The target is an orphan protein.

Target sequence: MKKLSKVQLKQQTLVLNVADALEEQARAEIPGMLQCWFDVEYHLFPGSLLLCFQFENDQALKAAEPQLLKWQKRLSAAMVKKGVILKDMRKHLTFTLKGPED

Starting nanobody, numbered sequentially along the chain: EVQVVESGGGLVQPGGSLRLSCAASGFTFSFVRGSMAWYRQAPGNQHERVAIITSGGGTSYRDSVKGRFTISRDNAKNTGYLQMNSLKSEDTAVYYCATVIPRLGLVNPWKLYWGQGTQVTVSS

A model of the two together, with the target as the first chain:
């Protein structure tokens, strides 16, 4: 099991804080949004970052799909405020029914 | 080691109520950052998620329990609850608490913890 370096831990903490902030906003704005989690391959950070918005059911997910680009842009903006540039914002946030345990 | 322990199960008549508890221990756990779900399994069936409460307080319920079950959490006690009202024979199952806690410093921070389950039996 690999442990993170000090730099990678800072990157992970940065992402968790961004994920928490976006979760709060999304839960307030999107019906059926449950939580935000993420996956990162740290030696490829930030290009490998994927935030996942988990929805309670397929109906809620499909209803939210027209907003996907809006949230991808919000993620990109939040990361820029932290000094991180996502070159292709559309690769870094997706809607899913899966939780982090799946 | 992290442990999750369910309690509060029992035998009740249809229409009765039970309150299940899910106590987390054995770590410096911030329940604020964790989510907690209740699953149930009747003999011969697969596990099904009954309810979830997220770190931000968001909740979701299986359609068959909406309006009858309420999930809640007490972060000061590292404990979650499932209030089950208007119980039906179909609710008979072993109920499991599942907790997902982010563990910073590891490549995959999302660690799942299951309890051993508590039996709920609804019969006349």
């Amino acid at each position: 099991m690999k442990k993170l370096s000090k730099v990678q831990l800072k990157q992970q903490t940065l992402v968790l804080n961004v994920a928490d902030a976006l979760e709060e906003q999304a839960r307030a704005e999107i019906p059926g949004m449950l939580q935000c989690w993420f996956d990162v391959e740290y030696h490829l950070f930030p290009g490998s970052l994927l935030l996942c918005f988990q929805f309670e059911n397929d109906q809620a997910l499909k209803a939210a799909e027209p907003q996907l680009l809006k949230w991808q842009k919000r993620l990109s903006a939040a990361m820029v405020k932290k000094g991180v540039i996502l070159k292709d914002m559309r690769k870094h946030l997706t809607f899913t029914l899966k939780g982090p345990e799946d | 080691e992290v442990q999750v322990v369910e309690s509060g199960g029992g035998l009740v008549q249809p229409g009765g109520s039970l309150r299940l508890s899910c106590a987390a221990s054995g770590f410096t756990f911030s329940f604020v950052r964790g989510s907690m779900a209740w699953y149930r399994q009747a003999p011969g069936n697969q596990h099904e998620r009954v309810a979830i409460i997220t770190s931000g307080g968001g909740t979701s319920y299986r359609d068959s329990v909406k309006g009858r079950f309420t999930i809640s959490r007490d972060n000061a006690k590292n404990t979650g609850y499932l209030q089950m009202n208007s119980l039906k024979s179909e609710d008979t199952a072993v109920y499991y608490c599942a907790t997902v806690i982010p563990r910073l410093g590891l490549v995959n921070p999302w660690k799942l913890y299951w309890g051993q389950g508590t039996q709920v039996t609804v019969s006349s």

All structures and changes in binding described here come from computational prediction, and none is a laboratory measurement.

The first mutant has phenylalanine in place of Ser60 and glutamine in place of Leu106. In the starting binder, our initial reference, Ser60 in CDR2 touches target Leu34, while Leu106 in CDR3 rests on target Met1 and hydrogen-bonds to Gln12 through its backbone. Predicted affinity decreases. The model cannot place this mutant reliably, so either added bulk or the loss of a nonpolar side chain could be responsible.

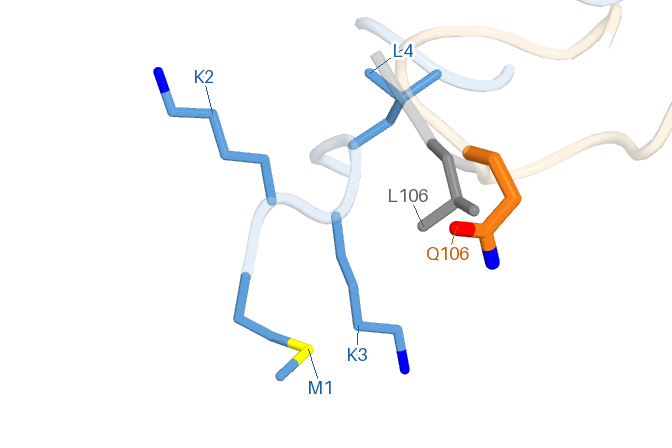
Glutamine in place of Leu106 near target Met1 to Leu4, with the old side chain gray, the new one orange and target residues blue. Here and below, any dashes link polar atoms that lie close in one sampled model; some don't hold up in repeat predictions, and the text doesn't count them.

Next come tryptophan in place of both Arg33 and Gly57, and glutamine in place of Gly58. Arg33, in CDR1, forms a salt bridge with target Asp20, and the two CDR2 glycines graze target Arg27. By the model, this mutant is less likely to bind, and it is set aside. Its position is uncertain, but it gives up a charge pair and may crowd a flexible turn.

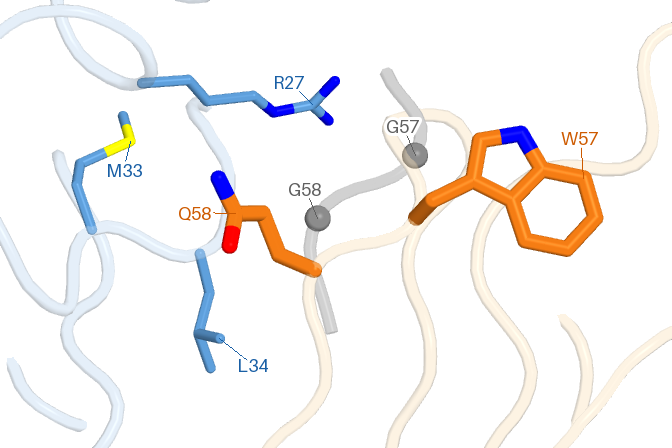
Tryptophan in place of Gly57 and glutamine in place of Gly58, with target Arg27, Met33 and Leu34.

Now take glycine in place of Ser30, which has no lasting target contact, and alanine in place of Ser60, which touches target Leu34. Predicted affinity increases, and this mutant becomes the reference. Ala60 meets both Leu34 and Glu56 of the target. A methyl group plausibly suits the leucine better than a hydroxyl does, although Gly30 may also contribute.

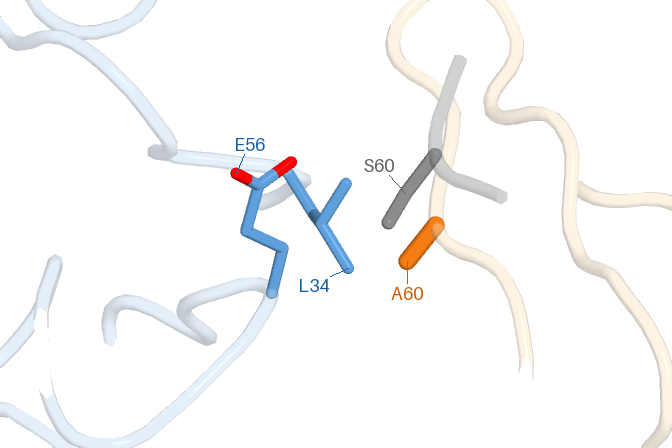
Alanine in place of Ser60, with target Leu34 and Glu56.

The following mutant has glycine in place of Ser35, arginine in place of Thr54 and phenylalanine in place of Leu104. Ser35 brushes target Gln35, Thr54 contacts target Leu34 and Gln35 and hydrogen-bonds to the Leu34 backbone, and Leu104 lies against target Gln12 and Leu16. Predicted affinity decreases sharply, so the reference stays. No dependable complex emerges, perhaps because the two larger side chains do not fit.

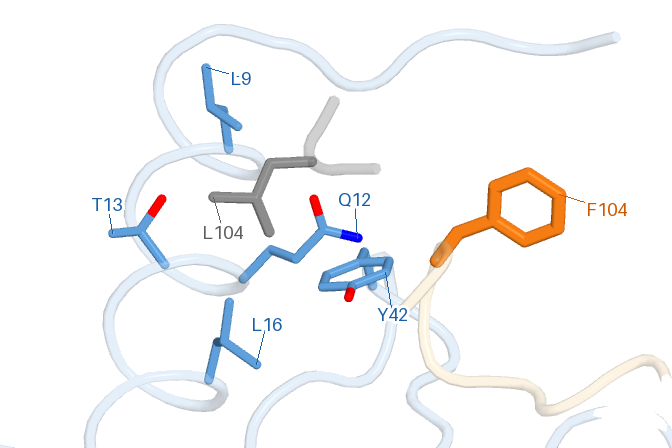
Phenylalanine in place of Leu104, overlaid on the reference pose, with target Leu9, Gln12, Thr13, Leu16 and Tyr42.

Consider phenylalanine in place of Met36, which makes no steady contact, with serine in place of Ala60, which touches target Leu34 and Glu56. The model finds this mutant less likely to bind, and it is dropped. Ser60 keeps only the Leu34 contact. That fits a preference for alanine here, but the two mutations cannot be separated.

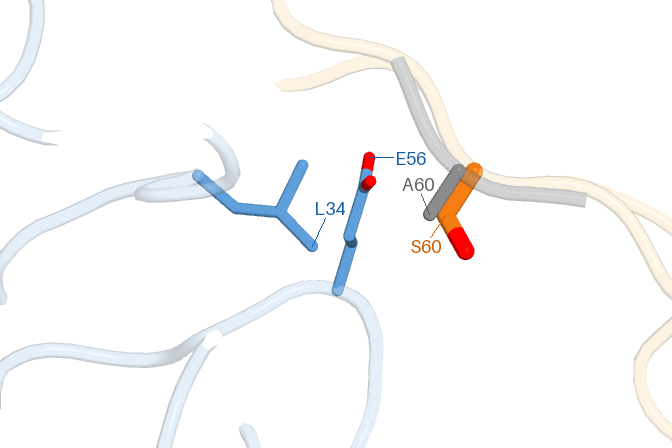
Serine in place of Ala60, with target Leu34 and Glu56.

A single mutation follows: alanine in place of Leu104, the CDR3 residue lying on Gln12 and Leu16 of a target helix. Predicted affinity decreases, and leucine stays. Ala104 only skims the helix, and two backbone hydrogen bonds vanish, from binder Gly105 to target Leu4 and from binder Val107 to target Lys2. The leucine probably anchors the loop so that its neighbours can pair with the target's N-terminus.

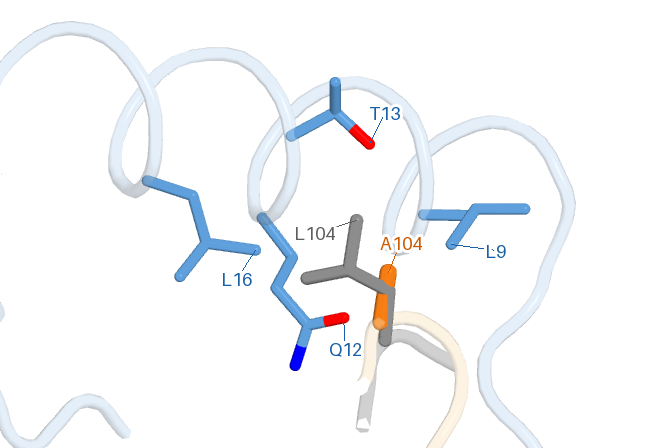
Alanine in place of Leu104, with target Leu9, Gln12, Thr13 and Leu16.

Lysine in place of Arg33 is now paired with asparagine in place of Gly105. Arg33 touches target Leu16 and pairs with Asp20, while the Gly105 backbone hydrogen-bonds to target Leu4 and Gln12. This mutant is far less likely to bind, by the model, and is discarded. With no reliable structure, we can only suggest that lysine lacks arginine's reach or that asparagine disturbs the loop.

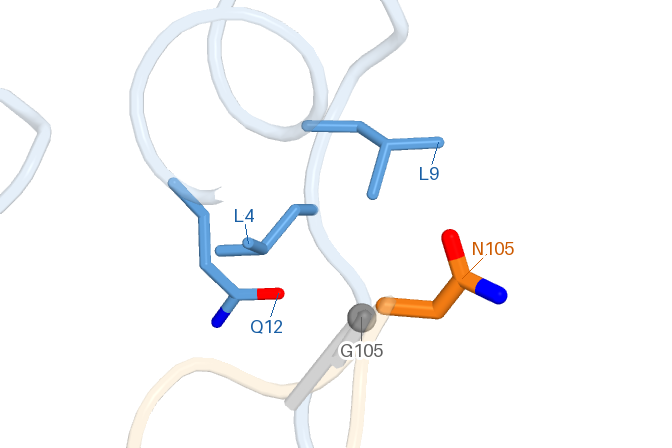
Asparagine in place of Gly105, with target Leu4, Leu9 and Gln12.

Next is leucine in place of Pro102, a CDR3 residue touching target Leu16. Predicted affinity increases greatly, making this the reference. Leu102 still contacts Leu16, and the gains appear elsewhere: the backbone of binder Gly57 hydrogen-bonds to target Arg27, and binder Leu106 reaches target Lys3. Leucine may cover the nonpolar surface better, and removing proline's rigid ring may let the binder settle more closely.

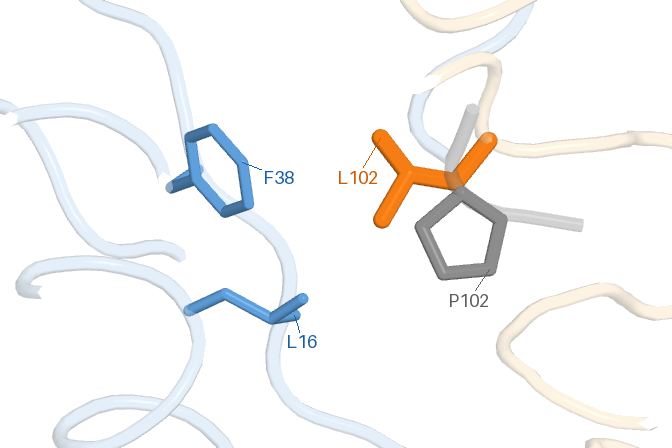
Leucine in place of Pro102, with target Leu16 and Phe38.

Suppose we put leucine in place of both Val100, which touches target Glu101, and Val107, which contacts target Lys2 and Leu4 and pairs with the Lys2 backbone. Predicted affinity decreases steeply, and both valines stay. Leu100 shifts to target Pro100, Leu107 adds target Tyr42, and binder Leu112 gains a backbone hydrogen bond to target Glu101. However, binder Thr54 and Gly57 lose their hydrogen bonds, and Leu104 leaves target Leu16. The extra bulk seems to win local contacts at the expense of overall fit.

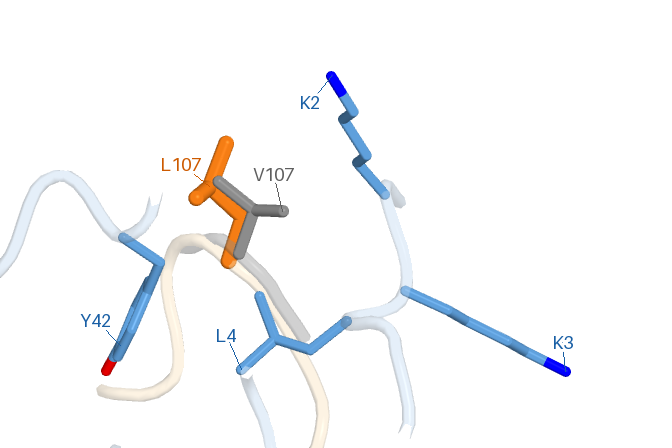
Leucine in place of Val107, with target Lys2, Lys3, Leu4 and Tyr42.

Another mutant carries tyrosine in place of Arg33 and tryptophan in place of Gly105. The arginine engages target Leu16 and Asp20, and the glycine bonds to target Leu4 and Gln12. By the model, binding is much less likely, so neither mutation is kept. Trp105 preserves the backbone bonds and touches target Leu9, but Tyr33 finds no stable partner, and binder Thr54, Val100 and Leu104 each lose an interaction. The missing salt bridge and displacement by tryptophan are both plausible causes.

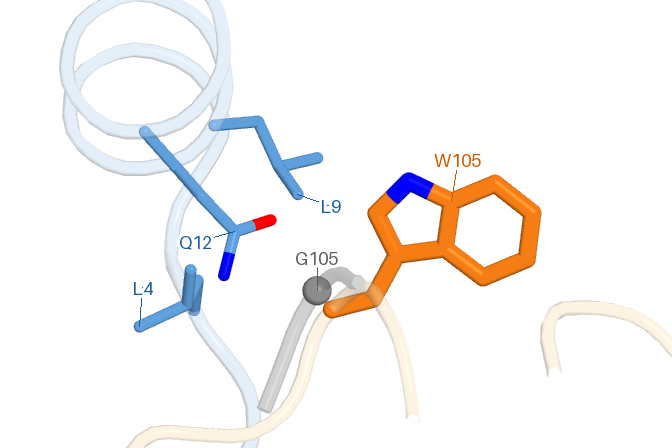
Tryptophan in place of Gly105, with target Leu4, Leu9 and Gln12.

Now combine isoleucine in place of Gly34, phenylalanine in place of Met36 and serine in place of Ala60. Of the old residues, only Ala60 steadily touches the target, at Glu56. Predicted affinity is essentially unchanged, and the reference stands. Ser60 contacts target Leu34, Ile34 and Phe36 make no lasting contact, and binder Arg33 slips off target Leu16. The contacts do not explain why Phe36 and Ser60 are tolerated now when they were unfavorable earlier.

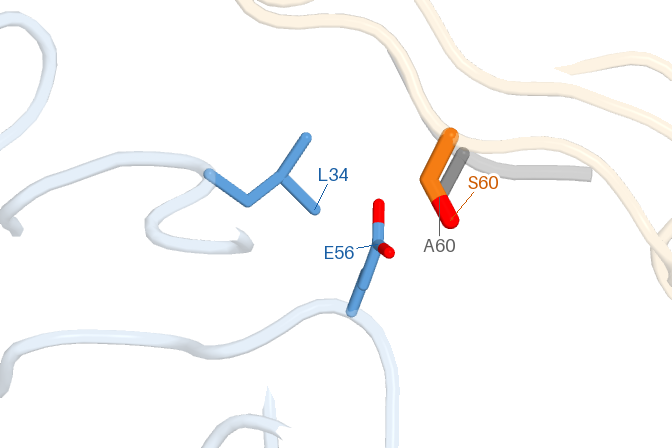
Serine in place of Ala60, beside target Leu34 and Glu56.

The next mutant has methionine in place of Gly34 and glycine in place of both Leu104 and Lys111. Only Leu104 has steady partners, target Gln12 and Leu16. There is a large decrease in predicted affinity, and the mutant is dropped. It has no trustworthy modelled arrangement. Losing the leucine anchor would agree with the alanine result, though the other mutations may add to the cost.

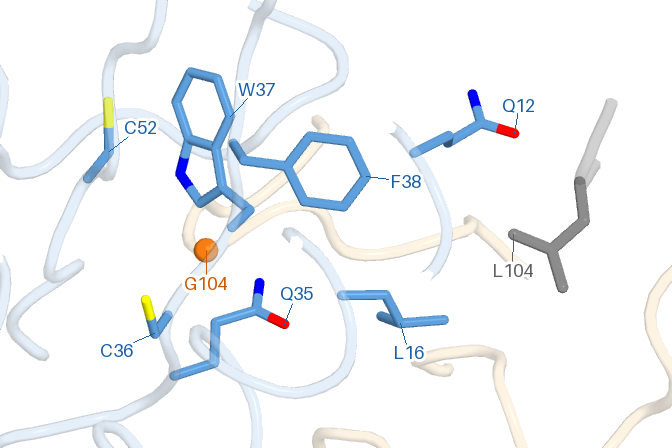
Glycine in place of Leu104, overlaid on the reference pose, with target residues including Gln12, Leu16 and Phe38.

Within CDR3, take histidine in place of Val100, valine in place of Gly105 and tryptophan in place of Val107. Val100 touches target Glu101, Gly105 bonds to target Leu4 and Gln12, and Val107 lies along target Lys2 and Leu4. The model makes this mutant far less likely to bind, leaving the reference unchanged. The new side chains add target Pro100, Leu9 and His43, respectively, but binder Gly57, Leu104 and Leu106 lose target Arg27, Gln12 and Lys3. Again, larger residues appear to push other parts of the interface apart.

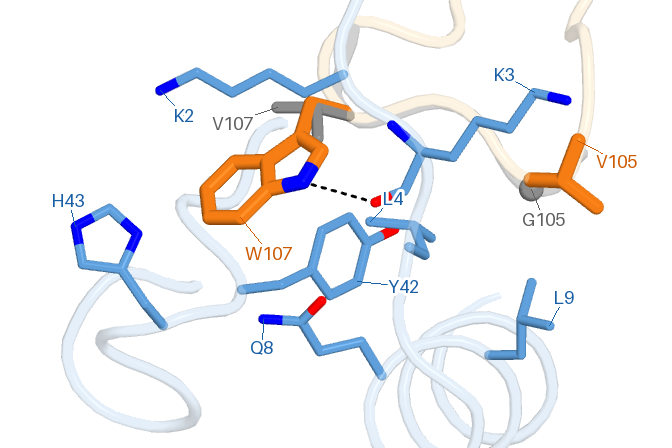
Tryptophan in place of Val107 and valine in place of Gly105, with target residues including Lys2, Leu4, Leu9 and His43.

Isoleucine in place of Gly34 and phenylalanine in place of Met36 return, now with lysine in place of Leu112. The first two sites lack steady contacts, while Leu112 in CDR3 touches target Glu101. Predicted affinity increases, and all three mutations enter the reference. Lys112 keeps that contact and forms a salt bridge with target Asp102. Binder Pro109 gains target Phe38, Val100 moves from target Glu101 to Pro100, and binder Thr54 loses its hydrogen bond. A positive charge beside an acidic loop is an attractive explanation, although the lysine is not tested alone.

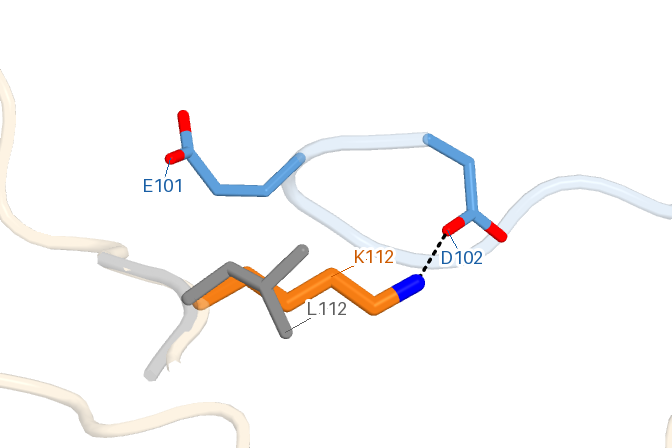
Lysine in place of Leu112, with target Glu101 and Asp102.

Consider proline in place of Val107, with leucine in place of both Pro109 and Lys112. Val107 lies along target Lys2 and Leu4, Pro109 touches target Phe38, and Lys112 engages target Glu101 and Asp102. This mutant is less likely to bind, by the model, and is not kept. Pro107 touches target Met1 and Leu4 but, having no amide hydrogen, loses the backbone bond to Lys2. Leu109 retains target Phe38, Leu112 cannot form the salt bridge, and binder Leu104 trades target Leu16 for Leu9. Either lost polar interaction could matter.

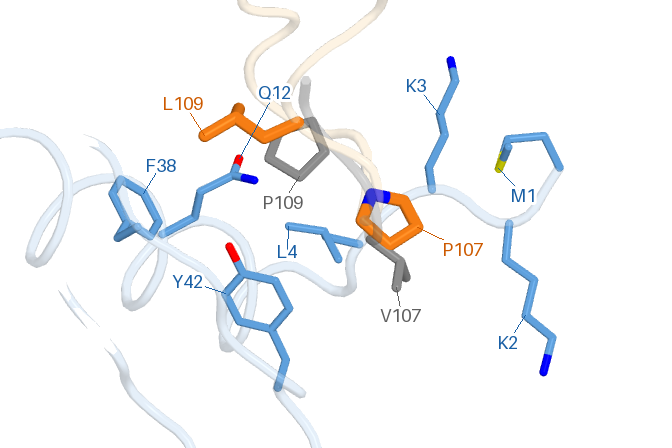
Proline in place of Val107 and leucine in place of Pro109, with target residues including Met1, Lys2, Leu4 and Phe38.

Now take tryptophan in place of Ala60, leucine in place of Gly105 and tyrosine in place of Leu106. Ala60 touches target Leu34 and Glu56, Gly105 bonds to target Leu4 and Gln12, and Leu106 contacts target Met1 and Lys3 while also bonding to Gln12. Predicted affinity decreases markedly, and the reference holds. Trp60 adds a hydrogen bond to the target's Glu56 backbone and Leu105 reaches target Leu9, but both bonds to Gln12 disappear, along with several other contacts. Crowding at the CDR3 tip is a likely contributor.

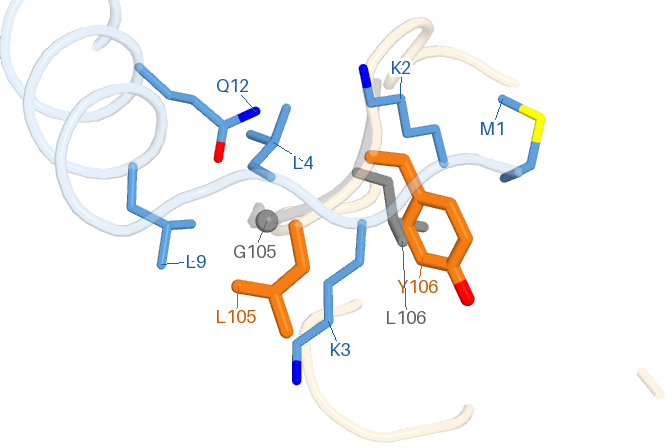
Leucine in place of Gly105 and tyrosine in place of Leu106, with target Met1 to Leu4, Leu9 and Gln12.

Aspartate in place of Val100 changes a residue resting on target Pro100. The mutant is about as likely to bind as the reference, by the model, and valine is retained. Asp100 only grazes target Pro100 and Glu101. Binder Arg33 gains a salt bridge to target Glu23 and a hydrogen bond to the Cys36 backbone, while target Phe38 exchanges binder Pro109 for Leu102. The valine contact may matter little, or these gains may offset its loss.

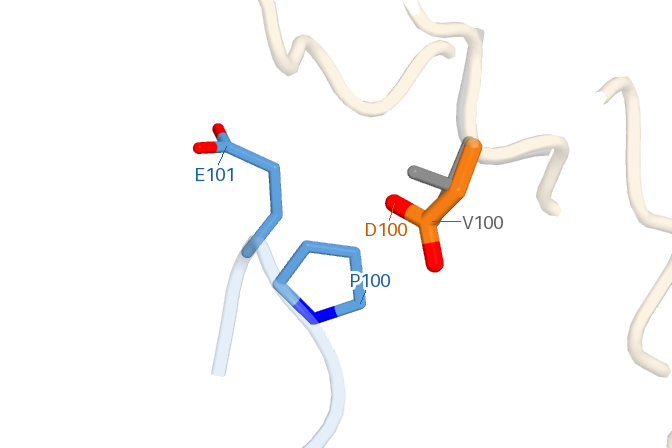
Aspartate in place of Val100, with target Pro100 and Glu101.

The best design overall carries Gly30, Ile34, Phe36, Ala60, Leu102 and Lys112. Its interface is modelled with confidence, and its predicted affinity is far above that of the starting nanobody.

Final sequence: EVQVVESGGGLVQPGGSLRLSCAASGFTFGFVRISFAWYRQAPGNQHERVAIITSGGGTAYRDSVKGRFTISRDNAKNTGYLQMNSLKSEDTAVYYCATVILRLGLVNPWKKYWGQGTQVTVSS

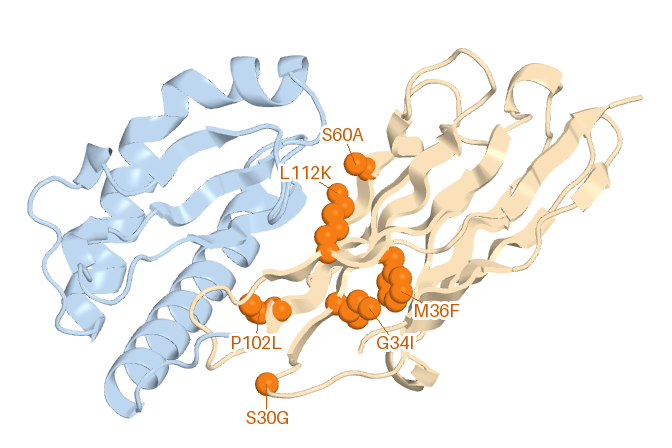
The whole final complex, with the target pale blue, the binder pale orange and side chains that differ from the start as orange spheres.

The predictions favor a binder whose CDR3 carries most of the interface. Leucines at 102 and 104 cover the target helix around Leu16, and each is supported by a single mutation. Binder Gly105, Leu106 and Val107 supply backbone hydrogen bonds to target Lys2, Leu4 and Gln12. Binder Trp110, never varied, lays its aromatic ring against target Trp37, Phe38 and Pro100.

Around this core, on the weaker evidence of combined mutations, the predictions favor arginine at 33 facing target Asp20, lysine at 112 facing target Asp102, and small CDR2 residues, such as Thr54, Gly57 and Ala60, near target Leu34 and Arg27. They disfavor shrinking binder Leu104, and they disfavor combinations that replace Arg33, give position 105 a side chain, or put proline or a larger residue at 107. Extra bulk near the target's N-terminus often adds a local contact while predicted affinity falls, so a new contact should always be weighed against what is lost elsewhere.